# Mutating an antibody Fv against Cx9C motif-containing protein 4

The target is mitochondrial Cx9C motif-containing protein 4 from Torulaspora. Its site combines a helical surface, partly hydrophobic and partly polar, with an aspartate- and tyrosine-bearing loop and a loop rich in proline and cysteine.

Target sequence: MSDPCKPEACAIQNCLISSDYKESKCQDLVDQLYRCCDKFYKEDGKENKSPCCPKPDLLALKMKQRGL

Starting Fv: VH: EVKLVESEGGLVQPGSSMKFSCTASGFTISNYWMAWVRQVPGKGLEWVANINKDGSKKDYLDSLKSRFIISRDNAKNILYLQMSSLKSEDTATYYCARLSLKVGMDYWGQGTTLTVSS VL: DIVMTQSQKFMSTSVGDRVSVTCKASQNIYIMLAWYQQKPGQSPKALIYSASDRYSGVPDRFTGSGSGTDFTLTINNVQSEDLAYFCQQLYKSVQTFGGGTKLEIK

Folding the sequences together gives this model.
Amino acid sequence: MSDPCKPEACAIQNCLISSDYKESKCQDLVDQLYRCCDKFYKEDGKENKSPCCPKPDLLALKMKQRGL
Amino acid sequence: EVKLVESEGGLVQPGSSMKFSCTASGFTISNYWMAWVRQVPGKGLEWVANINKDGSKKDYLDSLKSRFIISRDNAKNILYLQMSSLKSEDTATYYCARLSLKVGMDYWGQGTTLTVSS
Amino acid sequence: DIVMTQSQKFMSTSVGDRVSVTCKASQNIYIMLAWYQQKPGQSPKALIYSASDRYSGVPDRFTGSGSGTDFTLTINNVQSEDLAYFCQQLYKSVQTFGGGTKLEIK
């Protein structure tokens, strides 16, 4: 289990595929990924890496933009 | 066996039109997105266009969308690329590809070469 | 459009080496990245999808990693016919390839 939040990233991919790239249908899943990544960084430290998460500075920016 | 075969290429003058076909065998194209990708010899891959399963969604490289039309005939299992107002920069090998949205372009044709030269 | 950048156009290497090919996306593409190999005179072949999953029949010397904007294809035990590698984003339906990385075998 070296890939925290991979299920959330896969869910976004599956949603985009099933909707023929209608991104508006997949936005709740993007929020779920960001929440997962935020929890990961808070518990394991911002110097840790997850392949499925934006880097901490980018994550913070994206969450702020979305009101999370 | 999955196979994609592009129609014969050629040498044309600038301003000409040309249409490539891609005949699929070993699978039914109506179950897949399809794509065209081109490559100038010695250079990288350039995505040209995608088309979804029933042809209701078509996407193009912005610089090509006024001159190129992707289409499909699912009954004949053939993908098409109509190219008009051809320019020297359109000289390339053109590949037909099956597009699985999760895995990308999992099967490619052998390519067909278009040369646009005066 | 999402720009895919492979900053290393050429990499010198030797048979048996371990090399890493990088690919950067201009925006978050999550895990929606594929890697392709192209040998001289051949069409591209799929190697990796969803950033890290090997395509059927691809040897385990090929490993994909990364997500978001930074992606790496690691090639262990480089072979004499390991020539060019391309990344592709699949996040948007308007798709883009990286410029490619060509291995120069010494």

All structures and outcomes here are computed predictions, untested by experiment. Numbering is sequential along each chain; binder residues are marked VH or VL, and unmarked residues are the target's. Each mutant derives from, and is compared with, the baseline, meaning the best design so far.

## CDR contacts across the site

The first mutant combines VH p.Asn52Gly with VL p.Tyr30Lys, p.Asp53Glu and p.Leu90Ile. Originally, VH Asn52 hydrogen-bonds to Asp20, VL Tyr30 lies against Ile12, Val30 and Leu33, VL Asp53 pairs with Lys6, and the VL Leu90 backbone bonds to Tyr21. Predicted binding is greatly diminished, with no reliable pose. Placing a charge on a hydrophobic patch is one plausible cause.

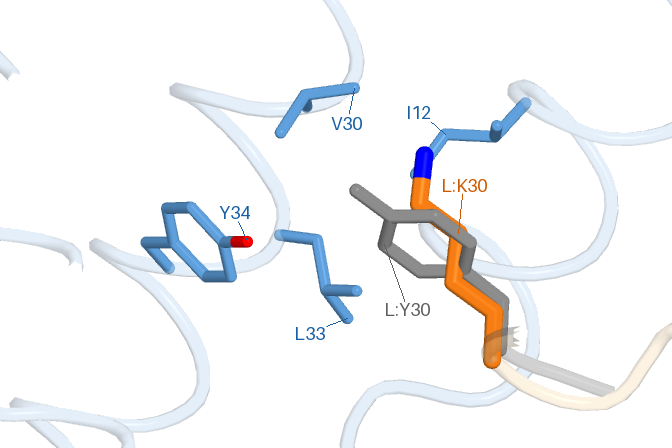
VL p.Tyr30Lys on the baseline pose, with the old side chain gray, the new one orange, and target Ile12, Val30, Leu33 and Tyr34 blue. Throughout, dashed lines are the polar contacts of just the one model drawn; the discussion ignores those that don't recur across predictions.

VH p.Trp33Tyr, p.Asn52Tyr and p.Lys102Tyr alter contacts with Asp20, Tyr21 and Ile17, while VL p.Ile31Val alters packing against Ala9 and Cys10. Binding is tentatively predicted to be unchanged, and the baseline stays. VH Tyr102 covers Gln13, Asn14 and Ile17, but VH Tyr33 lacks steady contact, so gains may offset losses.

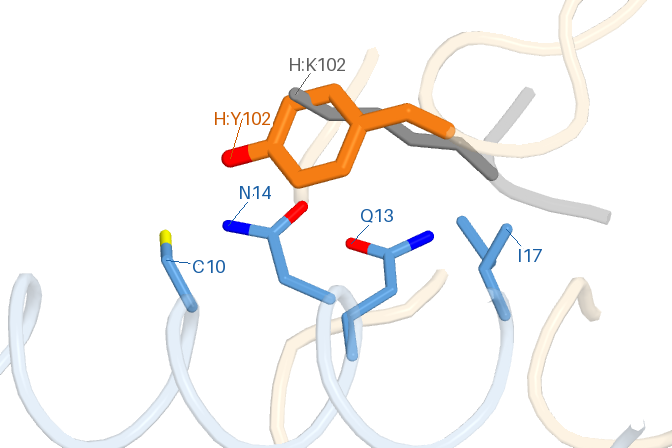
VH p.Lys102Tyr with target Cys10, Gln13, Asn14 and Ile17.

VL p.Met32Asp and p.Lys92Val replace a methionine touching Gln13 and Leu16 and a lysine salt-bridged to Glu23. The interface is expected to become far weaker, and no dependable pose emerges. Burying an acid and removing a charge pair could both contribute.

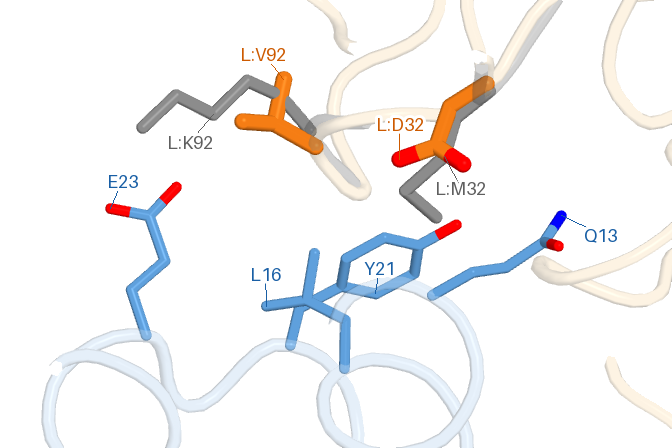
VL p.Met32Asp and p.Lys92Val on the baseline pose, with target Gln13, Leu16 and Glu23.

VL p.Ile31Met and p.Gln95His change an isoleucine against Ala9 and Cys10 and a glutamine that grazes Tyr21. In their presence, modelled binding appears enhanced, and both enter the baseline. VL His95 hydrogen-bonds to Tyr21, whereas VL Met31 only brushes the helix. The new bond may explain the gain, although neither mutation is tested alone.

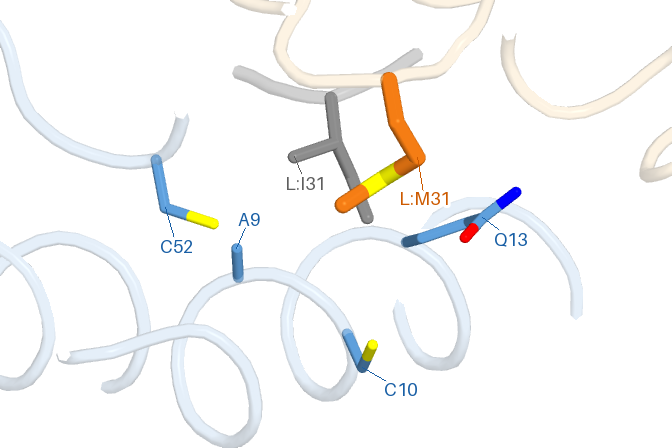
VL p.Ile31Met with target Ala9, Cys10, Gln13 and Cys52.

VL p.Met31Arg and p.Leu90Asn replace that lightly engaged methionine and the leucine whose backbone bonds to Tyr21. Predicted binding drops sharply, and the Fv cannot be placed with confidence. Arginine may be poorly suited to the nonpolar surface of Ala9 and Cys10.

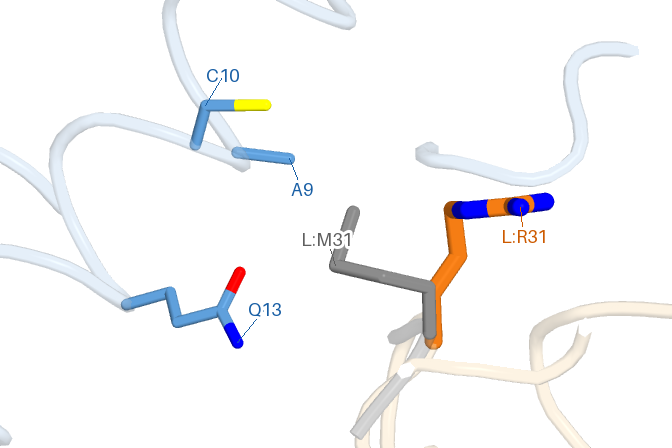
VL p.Met31Arg on the baseline pose, with target Ala9, Cys10 and Gln13.

VL p.Tyr30Phe removes the hydroxyl from a ring resting on Leu33. Computed binding after this mutation is about the same, so it is not kept. The phenylalanine also reaches Ile12, and the hydroxyl seems dispensable here.

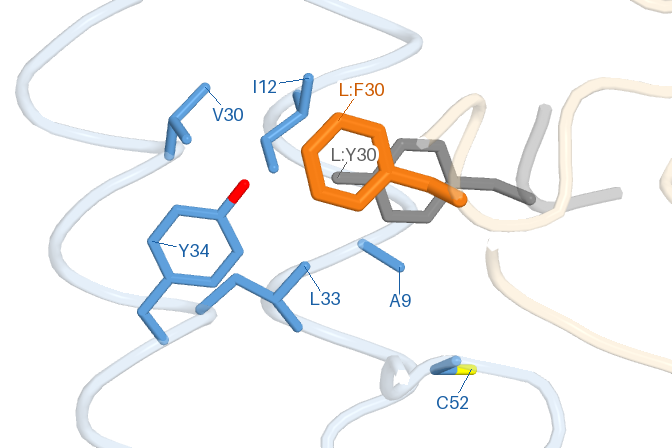
VL p.Tyr30Phe with target Ile12, Val30, Leu33 and Tyr34.

VH p.Lys57His accompanies VL p.Met32Gln, p.Ser50Tyr and p.Lys92Arg. Beforehand, VH Lys57 touches Asp20, VL Met32 and, faintly, VL Ser50 meet Gln13, and VL Lys92 pairs with Glu23. The interface is predicted to become much weaker. Without a trustworthy pose, crowding near Gln13 is only a possible explanation.

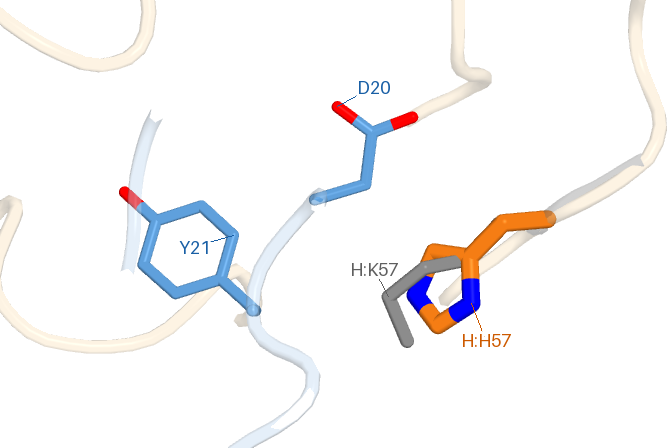
VH p.Lys57His on the baseline pose, with target Asp20 and Tyr21.

## The stretch from Gln13 to Tyr21

VL p.Ser50Gln and p.Leu90Arg replace a serine skimming Gln13 and the leucine bonded to Tyr21. Modelled binding appears diminished. VL Gln50 meets Cys10 and Gln13, and VL Arg90 keeps the backbone bond, but the pose shifts and VH Leu101 leaves Tyr21. The longer side chains may displace neighboring packing.

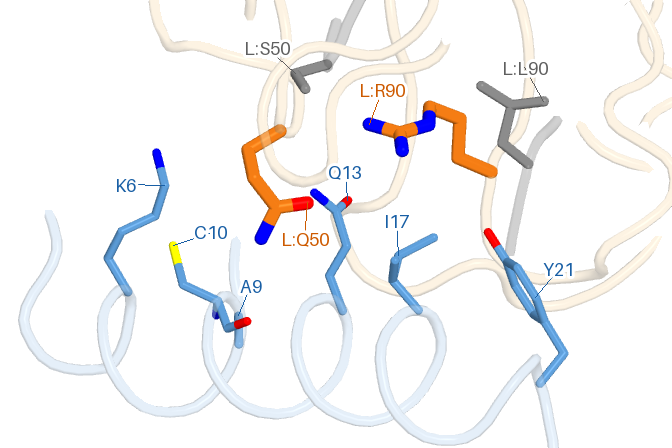
VL p.Leu90Arg and p.Ser50Gln with target Cys10, Gln13, Ile17 and Tyr21.

VH p.Lys102Ala shortens a side chain lying against Ile17. The mutant's predicted binding is reduced. Alanine makes a backbone hydrogen bond to Gln13 but loses Ile17, suggesting that lysine's long hydrocarbon stem supplies useful packing.

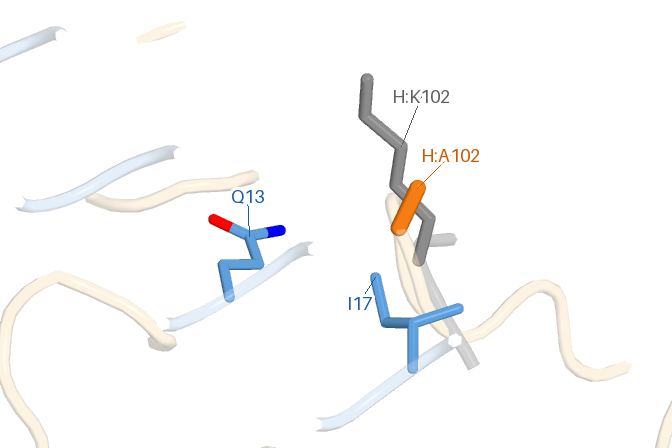
VH p.Lys102Ala with target Gln13 and Ile17.

VL p.Ser93Arg replaces a small residue touching Tyr21. Computed binding improves, and the mutation is carried forward. Arginine retains Tyr21, forms a salt bridge with Asp20 and hydrogen-bonds to its backbone. The pose shifts, bringing VH Lys102 onto Gln13 and taking VH Trp33 off Asp20 and Tyr21. The added charge pairing probably outweighs that loss.

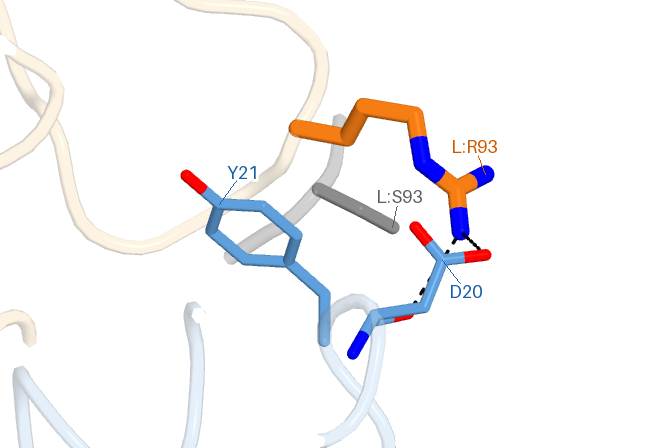
VL p.Ser93Arg with target Asp20 and Tyr21.

## The hydrophobic helical face and Glu23

VH p.Ser100Asn changes a residue without stable target contact, and VL p.Tyr30Phe again alters the ring on Leu33. The interface is expected to become stronger, and both join the baseline. VL Phe30 spans Ile12, Val30, Leu33 and Tyr34, while VH Asn100 remains unengaged. Because phenylalanine alone was neutral earlier, the gain may depend on the shifted pose or on an indirect effect of the asparagine.

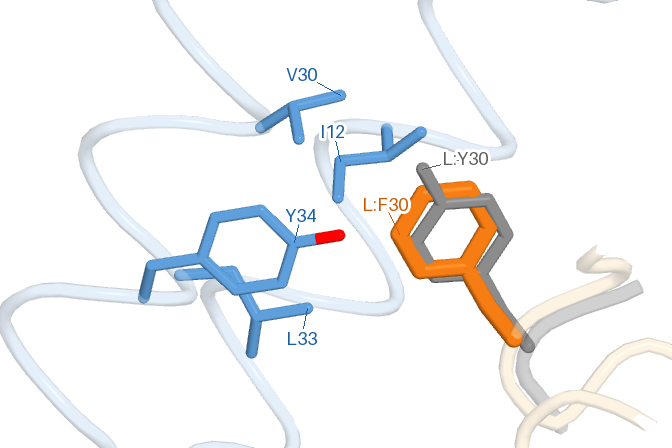
VL p.Tyr30Phe with target Ile12, Val30, Leu33 and Tyr34.

VL p.Phe30Tyr restores the hydroxyl at that patch, and VL p.Met32Ser shortens a residue touching Ile12, Gln13 and Leu16. Modelled binding appears greatly diminished. The tyrosine keeps only Ile12 and Val30, and the serine scarcely reaches Gln13, so lost hydrophobic coverage is the likely cause.

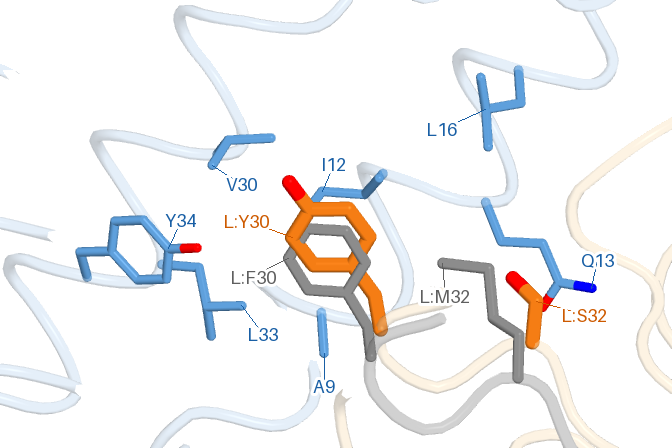
VL p.Phe30Tyr and p.Met32Ser with target Ile12, Gln13, Leu16 and Val30.

VH p.Lys102Gly is combined with VL p.Met31Glu, p.Tyr91Leu and p.Arg93Gly. In the baseline, the lysine meets Gln13, Asn14 and Ile17; the methionine Ala9, Cys10, Pro51 and Cys52; the tyrosine Leu16 and Glu23; and the arginine Asp20 and Tyr21. Predicted binding falls steeply, leaving no credible pose. The glycines remove side chains favored in single mutants, which may account for part of the loss.

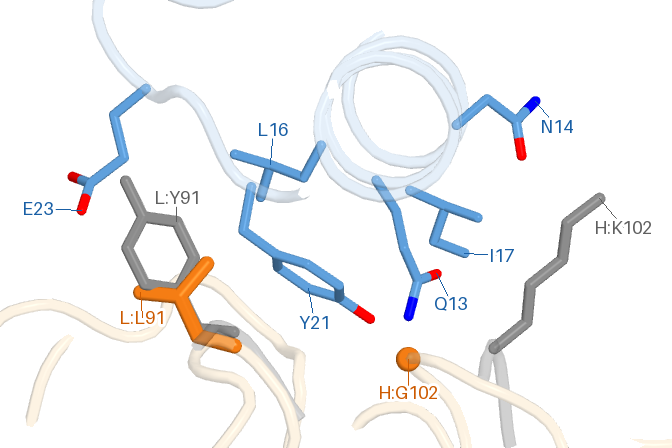
VL p.Tyr91Leu and VH p.Lys102Gly on the baseline pose, with target Gln13, Leu16, Ile17 and Glu23.

VL p.Tyr91Gly and p.Lys92Thr remove a ring that touches Leu16 and hydrogen-bonds to Glu23, along with the salt bridge to Glu23. Computed binding is much reduced, and the pose is unresolved. Glu23 may be left without a partner, and glycine may loosen CDR-L3.

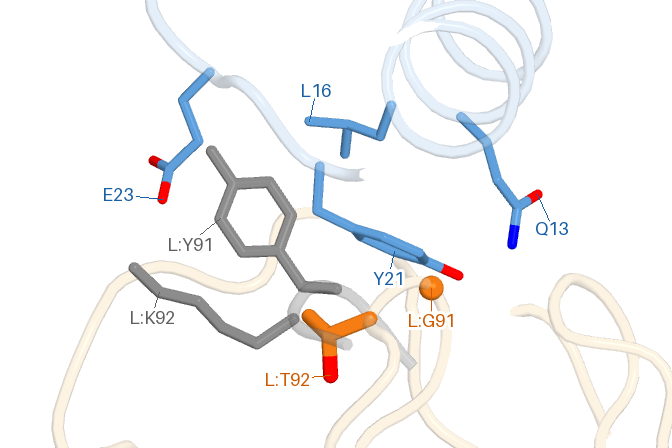
VL p.Tyr91Gly and p.Lys92Thr on the baseline pose, with target Leu16, Tyr21 and Glu23.

## The Pro51 loop and the CDR-H3 contact

VL p.Asn28Phe, p.Ala51Tyr, p.Ser52Gly and p.Tyr91Ser come together. The asparagine grazes Tyr34, the alanine has no lasting contact, the serine touches Pro51, and the tyrosine meets Leu16 and Glu23. Modelled binding appears enhanced, and all four are kept. VL Phe28 lies against Leu33, Cys52, Cys53 and Pro54, while VL Tyr51 hydrogen-bonds to Asp3 and contacts Lys6 and Pro51. New backbone bonds link VL Met31 to Pro51 and VL Gly68 to Ser50. This wider grip plausibly compensates for VL Gly52 and VL Ser91, which make little or no contact.

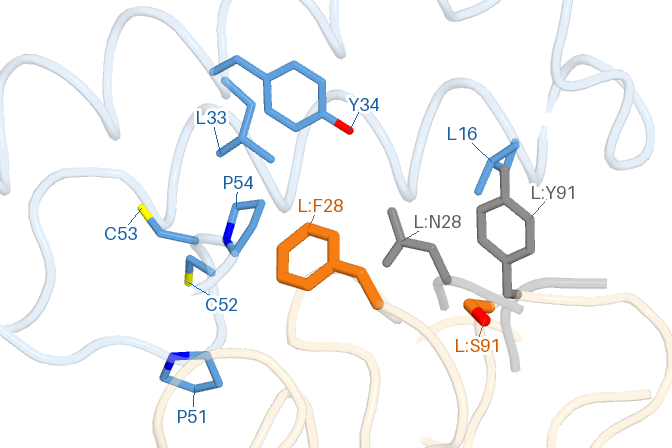
VL p.Asn28Phe and p.Tyr91Ser with target Leu16, Leu33, Cys52, Cys53 and Pro54.

VH p.Lys102Ser and VL p.Phe28Ile replace the lysine on Gln13, Asn14 and Ile17 and the ring between Leu33 and the loop. Predicted binding is diminished. Serine keeps only the backbone bond to Gln13, isoleucine contacts Tyr34, Pro54, Leu58 and Lys62, and the newly gained backbone bonds disappear. Either mutation could be responsible.

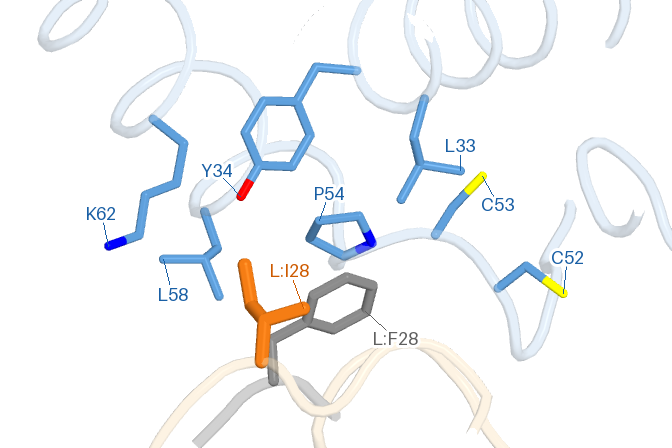
VL p.Phe28Ile with target Leu33, Tyr34, Pro54, Leu58 and Lys62.

VH p.Leu101Val and p.Lys102Ile alter neighbors on Ile17, of which the lysine also bonds to Gln13 and Asn14. Computed binding is greatly reduced. Both replacements still touch Ile17, but those hydrogen bonds vanish, as does the salt bridge from VH Lys57 to Asp20. Hydrophobic contact alone seems insufficient here, even though VH Trp33 regains Asp20 and Tyr21.

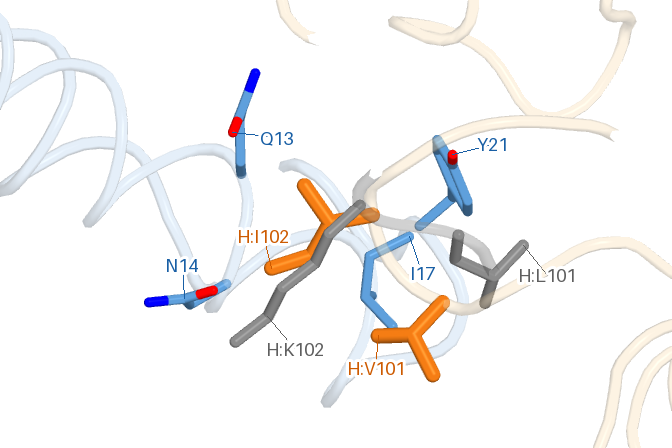
VH p.Lys102Ile and p.Leu101Val with target Gln13, Asn14, Ile17 and Tyr21.

## The whole interface

The best design carries VH p.Ser100Asn and VL p.Asn28Phe, p.Tyr30Phe, p.Ile31Met, p.Ala51Tyr, p.Ser52Gly, p.Tyr91Ser, p.Ser93Arg and p.Gln95His. Its predicted binding is far better than that of the starting Fv.

Its sequence: VH: EVKLVESEGGLVQPGSSMKFSCTASGFTISNYWMAWVRQVPGKGLEWVANINKDGSKKDYLDSLKSRFIISRDNAKNILYLQMSSLKSEDTATYYCARLNLKVGMDYWGQGTTLTVSS VL: DIVMTQSQKFMSTSVGDRVSVTCKASQFIFMMLAWYQQKPGQSPKALIYSYGDRYSGVPDRFTGSGSGTDFTLTINNVQSEDLAYFCQQLSKRVHTFGGGTKLEIK

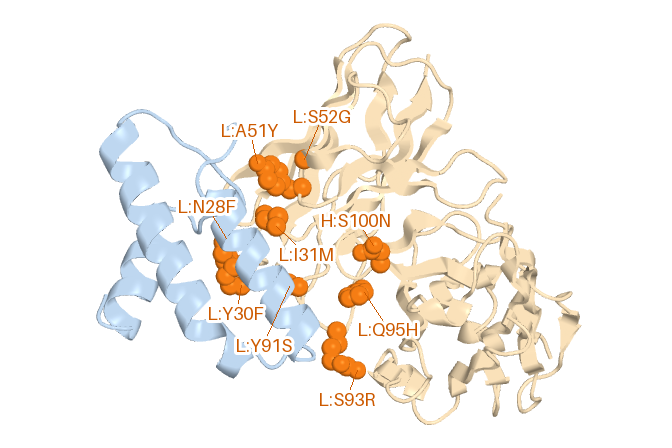
The final complex, with the target pale blue, the binder pale orange and side chains differing from the start as orange spheres.

The predictions favor a hydrophobic CDR-L1, with phenylalanines at VL 28 and 30 and methionines at VL 31 and 32 covering the helical face and the Pro51 loop. VL Tyr51 and the framework around VL Gly68 extend that contact. Several of these preferences rest on combined mutations.

Around this core, they favor complementary charges: VL Arg93 and VH Lys57 for Asp20, VL Lys92 for Glu23, VL Asp53 for Lys6, and VL Asp70 for Lys55. VH 102 is best served by a long side chain that reaches Ile17 and ends in a polar group, whereas VL 91 need not stay aromatic. They disfavor trimming VH Lys102, as well as combinations that put charge into VL 30 to 32, make VL 32 polar or replace VL Lys92.